Nanobody designs against an acyl-CoA thioesterase

The target is an acyl-CoA thioesterase from Actinomycetes.

Target sequence: MGFTHRVRVRYGDCDMQGVVFNANYLGFVDDAMDVWLRGVLGENYTEGFDYAVKKAGIEWVSPARHGEEIEVSPEVIRWGRTSFDVGVRLDVGDRAVCRAELTFVCIDHDSYRPIPVPEHVRAALS

Starting nanobody, numbered sequentially along its chain: EVQLLESGGGEVQPGGSLRLSCAASGFTFRSYLMHWYRQAPGKQREWVSTISRGGLTAYASSVKGRFTISRDNAKNTLYLQMSSLRAEDTAVYYCAKNEPPGEASANPDYWGQGTLVTVKP

Co-folded model of the target and the binder:
């Protein structure tokens, strides 16, 4: 059973047609990622390892509307030696609303060169 | 006092490149989603791109693959690197933010005076 963060769509999230403005999905993803990582890596997870976001993308599948509840579900979808991809599903019930994907590269604090994913990170996110 | 000051606009040939900058002050820049919007003559203002606090980026389909949004939190500066420019990219470009920090809307709460980009035929 994976992690899920729930967001109720408010009027302020929407355009005049009651449809979530596309850029707000980034905020929903940010919030879910933060809650998830704090829960599995600790409150100071940004100090626990160094990383860069190599790639991030988002695809809008179908709009969410005022009054709907969006379930935001991040999970690791691919492990590499120095990198990992997080897939983020945004759904209203069974309906796909949005899909995001981020690629994290673990880096050495001083050199910024890629390093293997730290074992504690791999264990916590698996 | 929130201030957003865009710069870097100008005239360019089709296929050319420009880099826009937005100097921000009066708020904690690193805590906000930051946005670019544009308004072509006679058109409604349209969303171009957003960058999140965590570095997630999103683009309108019309600019994806050609434009790159970035931010430098140490310098309180938002950037838009524009490449492969087309006539339909001619517009005034606006840096924008909303309240609260994690939100966006079709009508941003704050934006600057804009910087004009003209792509000549």
């Amino acid at each position: 059973m994976g992690f899920t963060h729930r967001v109720r769509v408010r009027y302020g999230d929407c355009d005049m047609q009651g449809v979530v403005f596309n850029a707000n999905y980034l905020g929903f993803v940010d919030d879910a990622m933060d809650v998830w990582l704090r829960g599995v890596l600790g409150e100071n997870y940004t100090e626990g390892f160094d990383y860069a976001v190599k790639k991030a993308g988002i695809e809008w599948v179908s709009p969410a509307r005022h009054g709907e509840e969006i379930e935001v579900s991040p999970e690791v979808i691919r492990w590499g030696r120095t990198s990992f991809d997080v897939g983020v599903r945004l759904d209203v019930g069974d309906r796909a609303v949005c899909r995001a994907e981020l690629t994290f590269v673990c880096i050495d604090h001083d050199s910024y060169r890629p390093i293997p994913v730290p074992e504690h990170v791999r264990a916590a996110l698996s | 006092e929130v201030q957003l000051l865009e710069s870097g606009g100008g005239e360019v040939q089709p296929g050319g490149s420009l880099r826009l900058s937005c100097a921000a002050s009066g708020f904690t820049f690193r805590s906000y989603l930051m946005h670019w919007y544009r308004q072509a003559p006679g058109k409604q203002r349209e969303w171009v791109s957003t960058i999140s606090r965590g570095g997630l980026t999103a683009y309108a389909s019309s600019v994806k693959g050609r434009f790159t949004i970035s931010r430098d939190n140490a310098k309180n500066t938002l950037y838009l690197q524009m490449s492969s420019l087309r006539a339909e990219d001619t517009a005034v470009y606006y840096c924008a933010k909303n309240e609260p920090p994690g939100e966006a809307s079709a009508n941003p709460d704050y934006w600057g005076q804009g910087t004009l980009v003209t792509v000549k035929p």

All structures and binding effects here are model predictions, and none is an experimental finding.

1. Q: Binder A104 in CDR3 rests against target F21 and A23, and its backbone hydrogen-bonds to N24. What does A104->Y do? A: Predicted affinity is about the same, so the starting design stays. Tyrosine keeps these contacts and also leans on target N24, suggesting room for a ring but little reward for it.

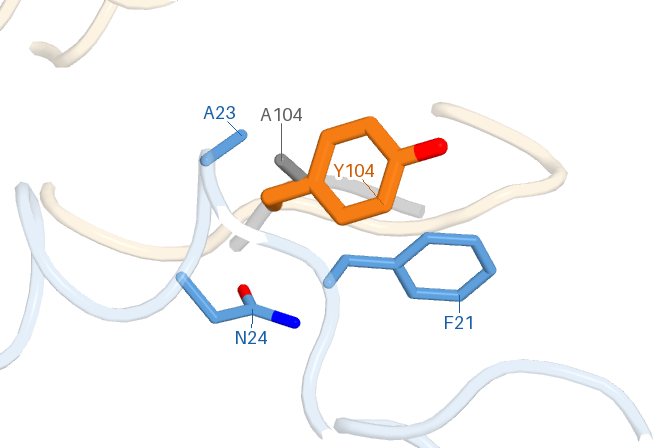
A104->Y near target F21, A23 and N24, with the old side chain gray, the new one orange and target residues blue. Dashes in these pictures mark polar contacts in a single prediction; a bond that most other predictions lack is treated as absent in the text.

2. Q: Binder G54 in CDR2 grazes target D30 and V53, while A106 in CDR3 grazes target F21. How does G54->R/A106->L fare? A: It ranks higher and becomes the best design so far. The binder shifts, and R54 forms salt bridges with target D30 and D34, hydrogen-bonds to Y45 and the D30 backbone, and lies against M33 and L102. Binder L106 meets target A23 and hydrogen-bonds through its backbone to N24. Charge pairing, added nonpolar contact or both could explain the gain.

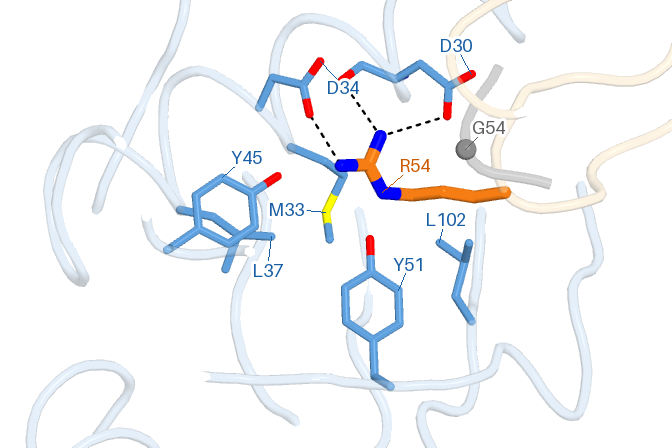
G54->R among target D30, M33, D34, Y45 and L102.

3. Q: Binder R54 pairs with target D30 and D34, and nearby L56 nestles among target L26, V29, A56, G57 and A100. What follows from R54->G/L56->F? A: The predicted effect is strongly negative. The model cannot place this binder reliably, so there are no contacts to explain the drop or to assign it to either change.

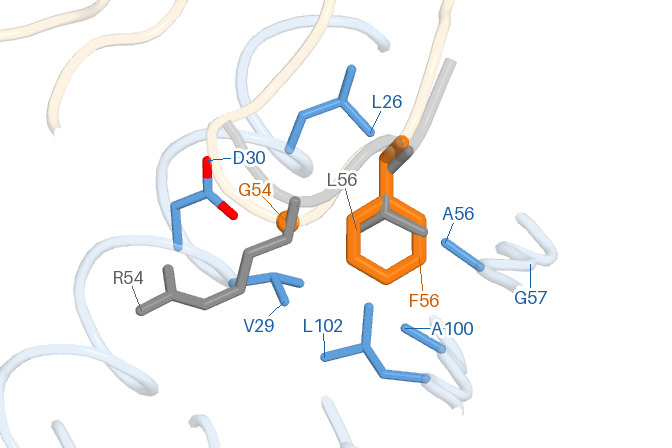
R54->G/L56->F with target L26, V29, D30, A56 and L102.

4. Q: What about R54->G alone, at the binder position that reaches target D30, M33, D34 and Y45? A: The ranking hardly moves, and the best design so far keeps R54. Glycine only brushes the target, while binder L56 gains contact with target I58 and L102. The arginine thus seems dispensable, and since this design differs from the start only by A106->L, that leucine probably supplies much of the earlier gain.

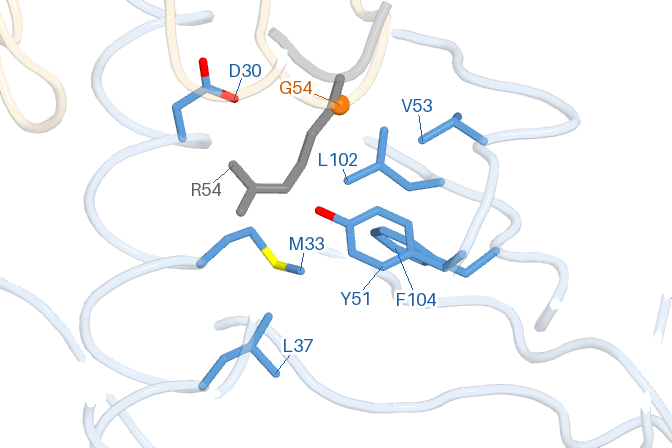
R54->G beside target D30, M33, V53 and L102.

5. Q: Binder I51 in CDR2 has only glancing contact with target L26. What is the effect of I51->W? A: By the model, this design is much less likely to bind. Tryptophan finds no stable contact with the target. This position usually faces into the nanobody's core, so the large ring may disturb the support for CDR2, though the interface contacts do not show this.

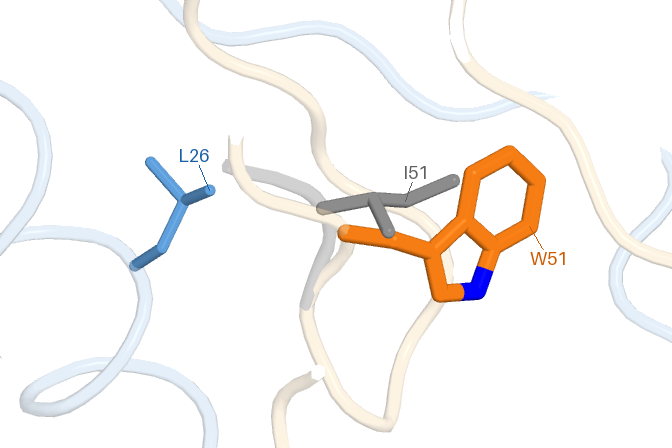
I51->W near target L26.

6. Q: In the best design so far, binder A104 lies against target G27 and F28. Does A104->M make a difference? A: The predicted effect is roughly neutral, and alanine stays. Methionine reaches target V7, R10 and F28, while binder S105 loses a hydrogen bond to target D13. As with tyrosine, extra bulk here seems to be accommodated without a net benefit.

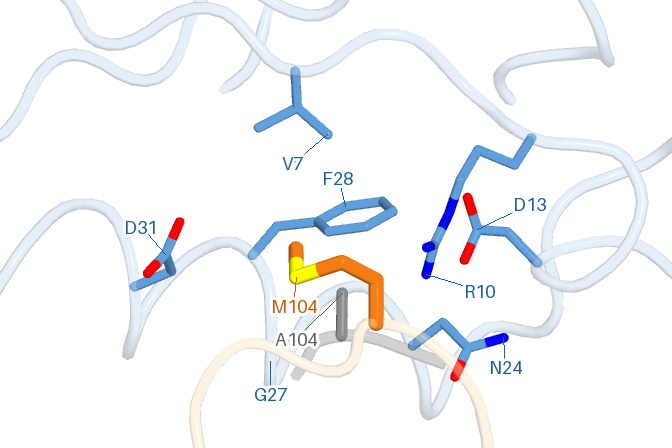
A104->M among target V7, R10, D13, G27 and F28.

7. Q: Binder R53 in CDR2 forms a salt bridge with target D34 and holds D30 by close contact and a backbone hydrogen bond. Binder L56 sits by target L26 and V29. How does R53->V/L56->I compare? A: It ranks far lower, and no dependable binding arrangement emerges. Losing the positive charge may hurt, as may placing side chains that branch near the backbone in this loop, but the two changes cannot be separated.

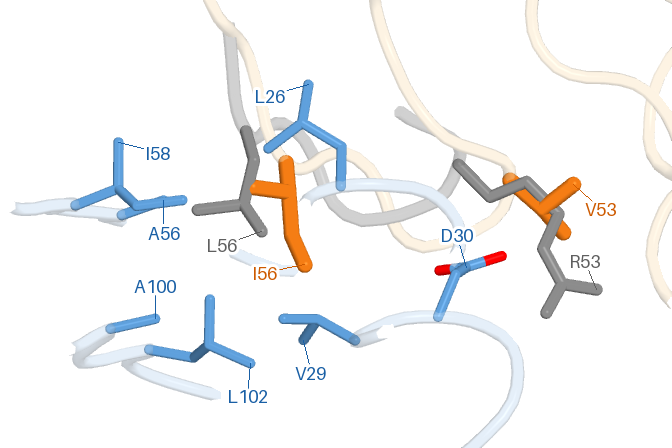
R53->V/L56->I with target L26, V29, D30 and A100.

8. Q: Binder L33 in CDR1 covers target G27. What happens with L33->E? A: Predicted affinity is much lower. Glutamate only skims target L26 and G27, and binder S105 loses its hydrogen bond to target D13. A likely reason is that an acid is costly to bury against this helix, particularly near the negative charges of target D30 and D31.

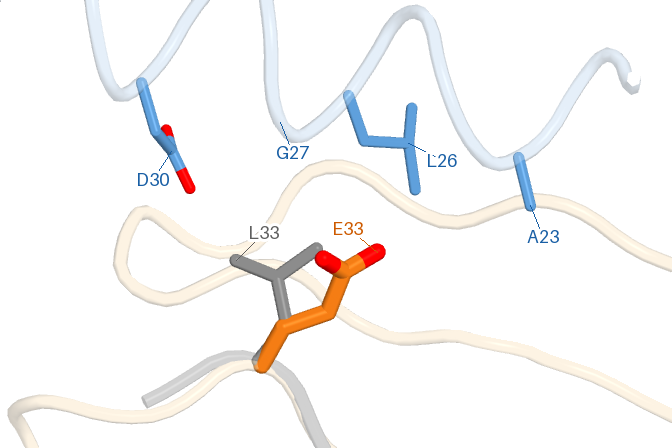
L33->E facing target A23, L26, G27 and D30.

9. Q: Binder S52 in CDR2 touches target L26. Where does S52->F leave the design? A: It ranks lower than the best design so far. The ring contacts target L26, G27 and D30, but the binder shifts. Its L33 leaves target G27, its T50 leaves target L26, and its R53 loses the backbone hydrogen bond to target D30. Phenylalanine appears too large to fit without displacing its neighbours.

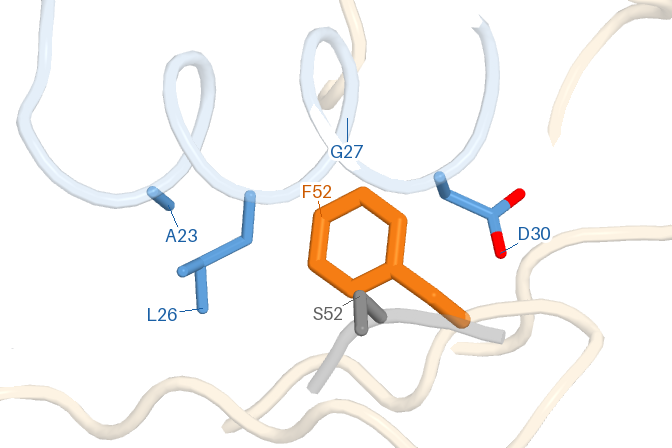
S52->F beside target A23, L26, G27 and D30.

10. Q: Binder L56 occupies the nonpolar patch around target L26, V29 and A100, while binder L106 touches target A23 and hydrogen-bonds to N24. What comes of L56->F/L106->P? A: The predicted effect is negative. Phenylalanine stays on the patch and extends to target E101 and L102. Proline meets target F21 but lacks the leucine's contacts with A23 and N24. Its missing backbone NH could account for the lost hydrogen bond, although either change may cause the drop.

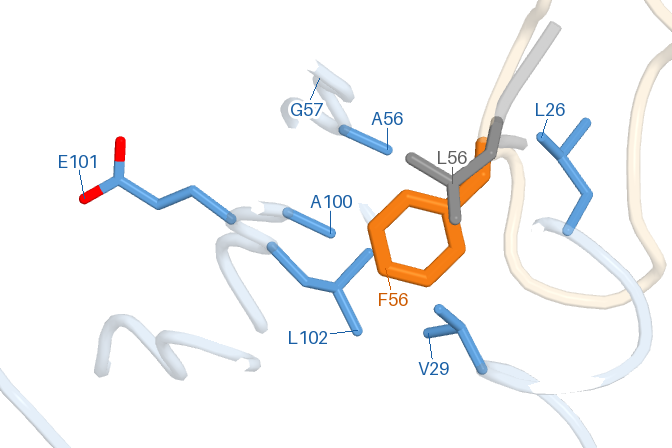
L56->F among target L26, V29, A100, E101 and L102.

11. Q: Binder A58 in CDR2 tucks against target A23, L26 and W60. How does the model treat A58->I? A: It finds the design less likely to bind. Isoleucine keeps those partners and adds target N22, but CDR3 loses contacts, including that of binder L106 with target A23. The larger side chain may nudge the binder out of a close fit.

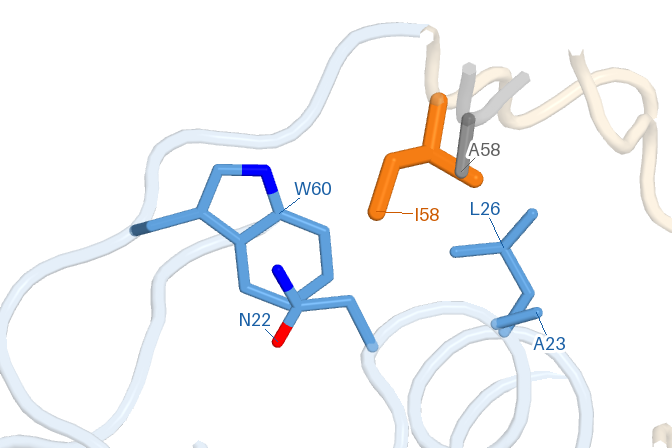
A58->I against target N22, A23, L26 and W60.

12. Q: Binder E103 in CDR3 makes a salt bridge with target R10. What does E103->S bring? A: Predicted affinity is higher, making this the best design so far, with R54 and L106 retained. Serine scarcely reaches target R10, but the backbone of binder G102 now hydrogen-bonds to that arginine. Binder S105 trades its hydrogen bond to target D13 for bonds to N24. A small, neutral residue may let the loop settle into an arrangement worth more than the salt bridge.

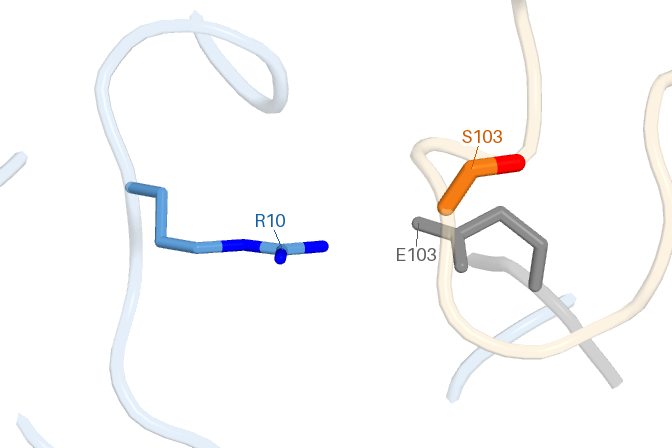
E103->S next to target R10.

13. Q: Binder L33 now only brushes target L26, G27 and D30, and binder G55 in CDR2 just reaches target A56. What is the result of L33->M/G55->M? A: The design ranks about level, and neither change is kept. Binder M33 contacts target L26 and binder M55 contacts target V53, while CDR3 loses hydrogen bonds to target R10 and G27. These gains and losses may cancel.

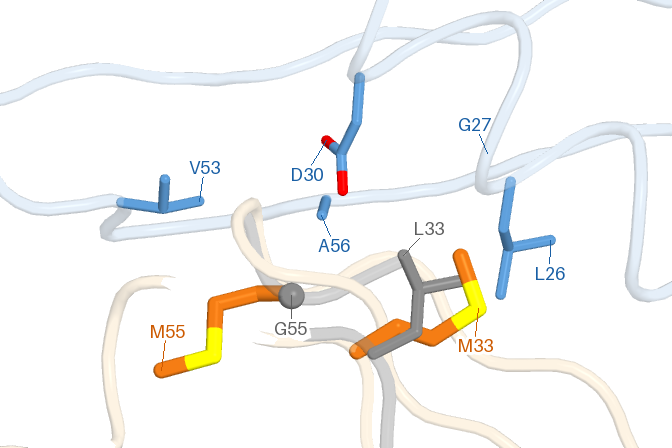
L33->M/G55->M with target L26, G27, D30, V53 and A56.

14. Q: Binder S52 sits against target L26, and the backbone of binder G102 bonds to target R10. How does S52->E/G102->D turn out? A: This design is far less likely to bind, by the model, which finds no reliable placement for it. Glutamate might crowd the helix and repel target D30, or aspartate might restrict a loop that needs glycine's flexibility. Neither idea can be checked against contacts.

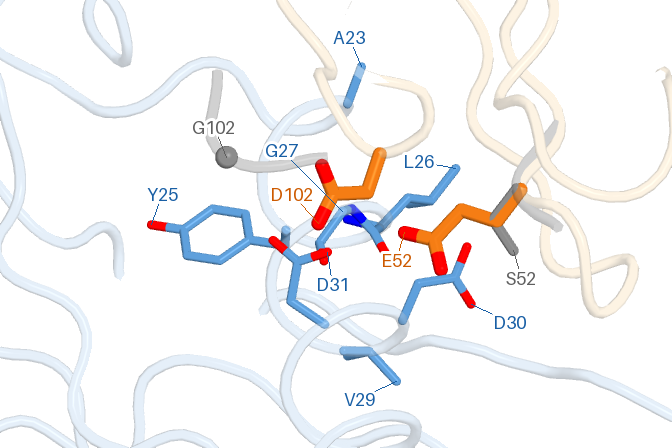
S52->E/G102->D laid onto the earlier design's pose, near target L26, G27, D30 and D31.

15. Q: Binder R54 pairs with target D30, lies along M33 and hydrogen-bonds to Y45. What does R54->H do? A: The predicted effect is large and negative. Histidine hydrogen-bonds to target D30 and Y51 and presses against Y51 and F104, while CDR3 loses contacts with target R10, F21 and N24. Since glycine is tolerated here in design 4, an awkward fit of the ring is a likelier cause than the absence of arginine.

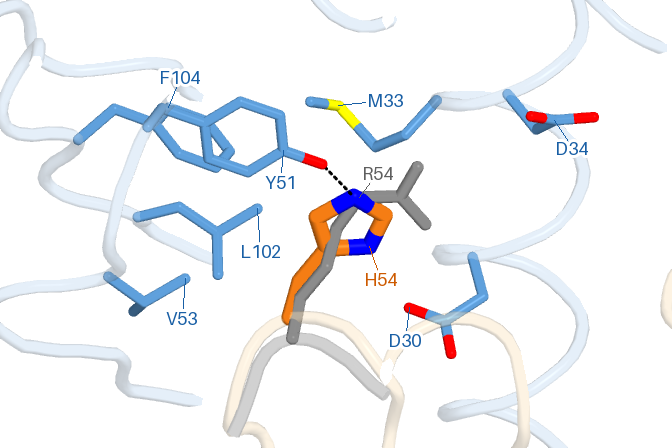
R54->H among target D30, M33, Y51 and F104.

16. Q: With binder A58 still against target A23, L26 and W60, how does A58->D rank? A: Far lower than the best design so far. Aspartate touches target A23 and hydrogen-bonds to its backbone but gives up L26 and W60, and binder R54 loses its hold on target D30. Burying a charge on this nonpolar surface probably costs more than the new bond returns.

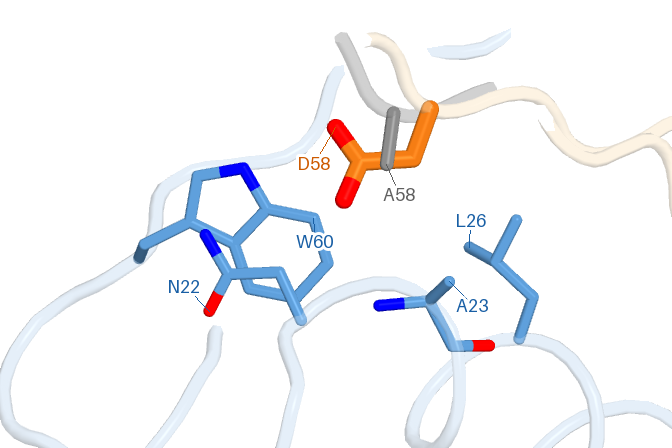
A58->D beside target N22, A23, L26 and W60.

The best design overall is design 12, which carries G54->R/E103->S/A106->L. It ranks far higher than the start, and its interface is predicted with confidence.

Final sequence: EVQLLESGGGEVQPGGSLRLSCAASGFTFRSYLMHWYRQAPGKQREWVSTISRRGLTAYASSVKGRFTISRDNAKNTLYLQMSSLRAEDTAVYYCAKNEPPGSASLNPDYWGQGTLVTVKP

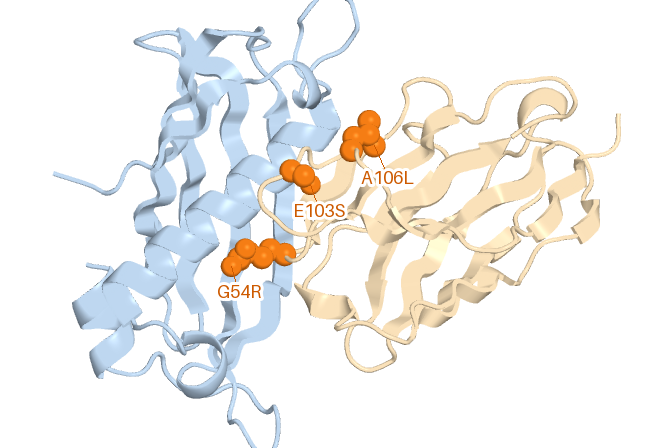
The whole final complex, with the target pale blue, the binder pale orange and side chains that differ from the start as orange spheres.

The predictions favor a binder that covers the target's helix from A23 to D34 with CDR2 and CDR3. In CDR2, that means small residues at 52 and 58 beside target L26, and leucine at 56 on the nonpolar patch around target V29 and A100. Binder R53 and R54 complement target D34 and D30, although R53 is never changed alone and glycine serves about as well at 54. In CDR3, the model favors leucine at 106 against target F21 and A23, and serine over glutamate at 103, with the surrounding loop hydrogen-bonded to target R10 and N24.

Extra bulk at binder position 104 brings no predicted gain. The predictions argue against acids at binder positions 33 and 58, large rings at 51 and 52, histidine at 54 and isoleucine at 58. They favor side chains that let both loops sit closely on the target over those that add local contacts but displace others.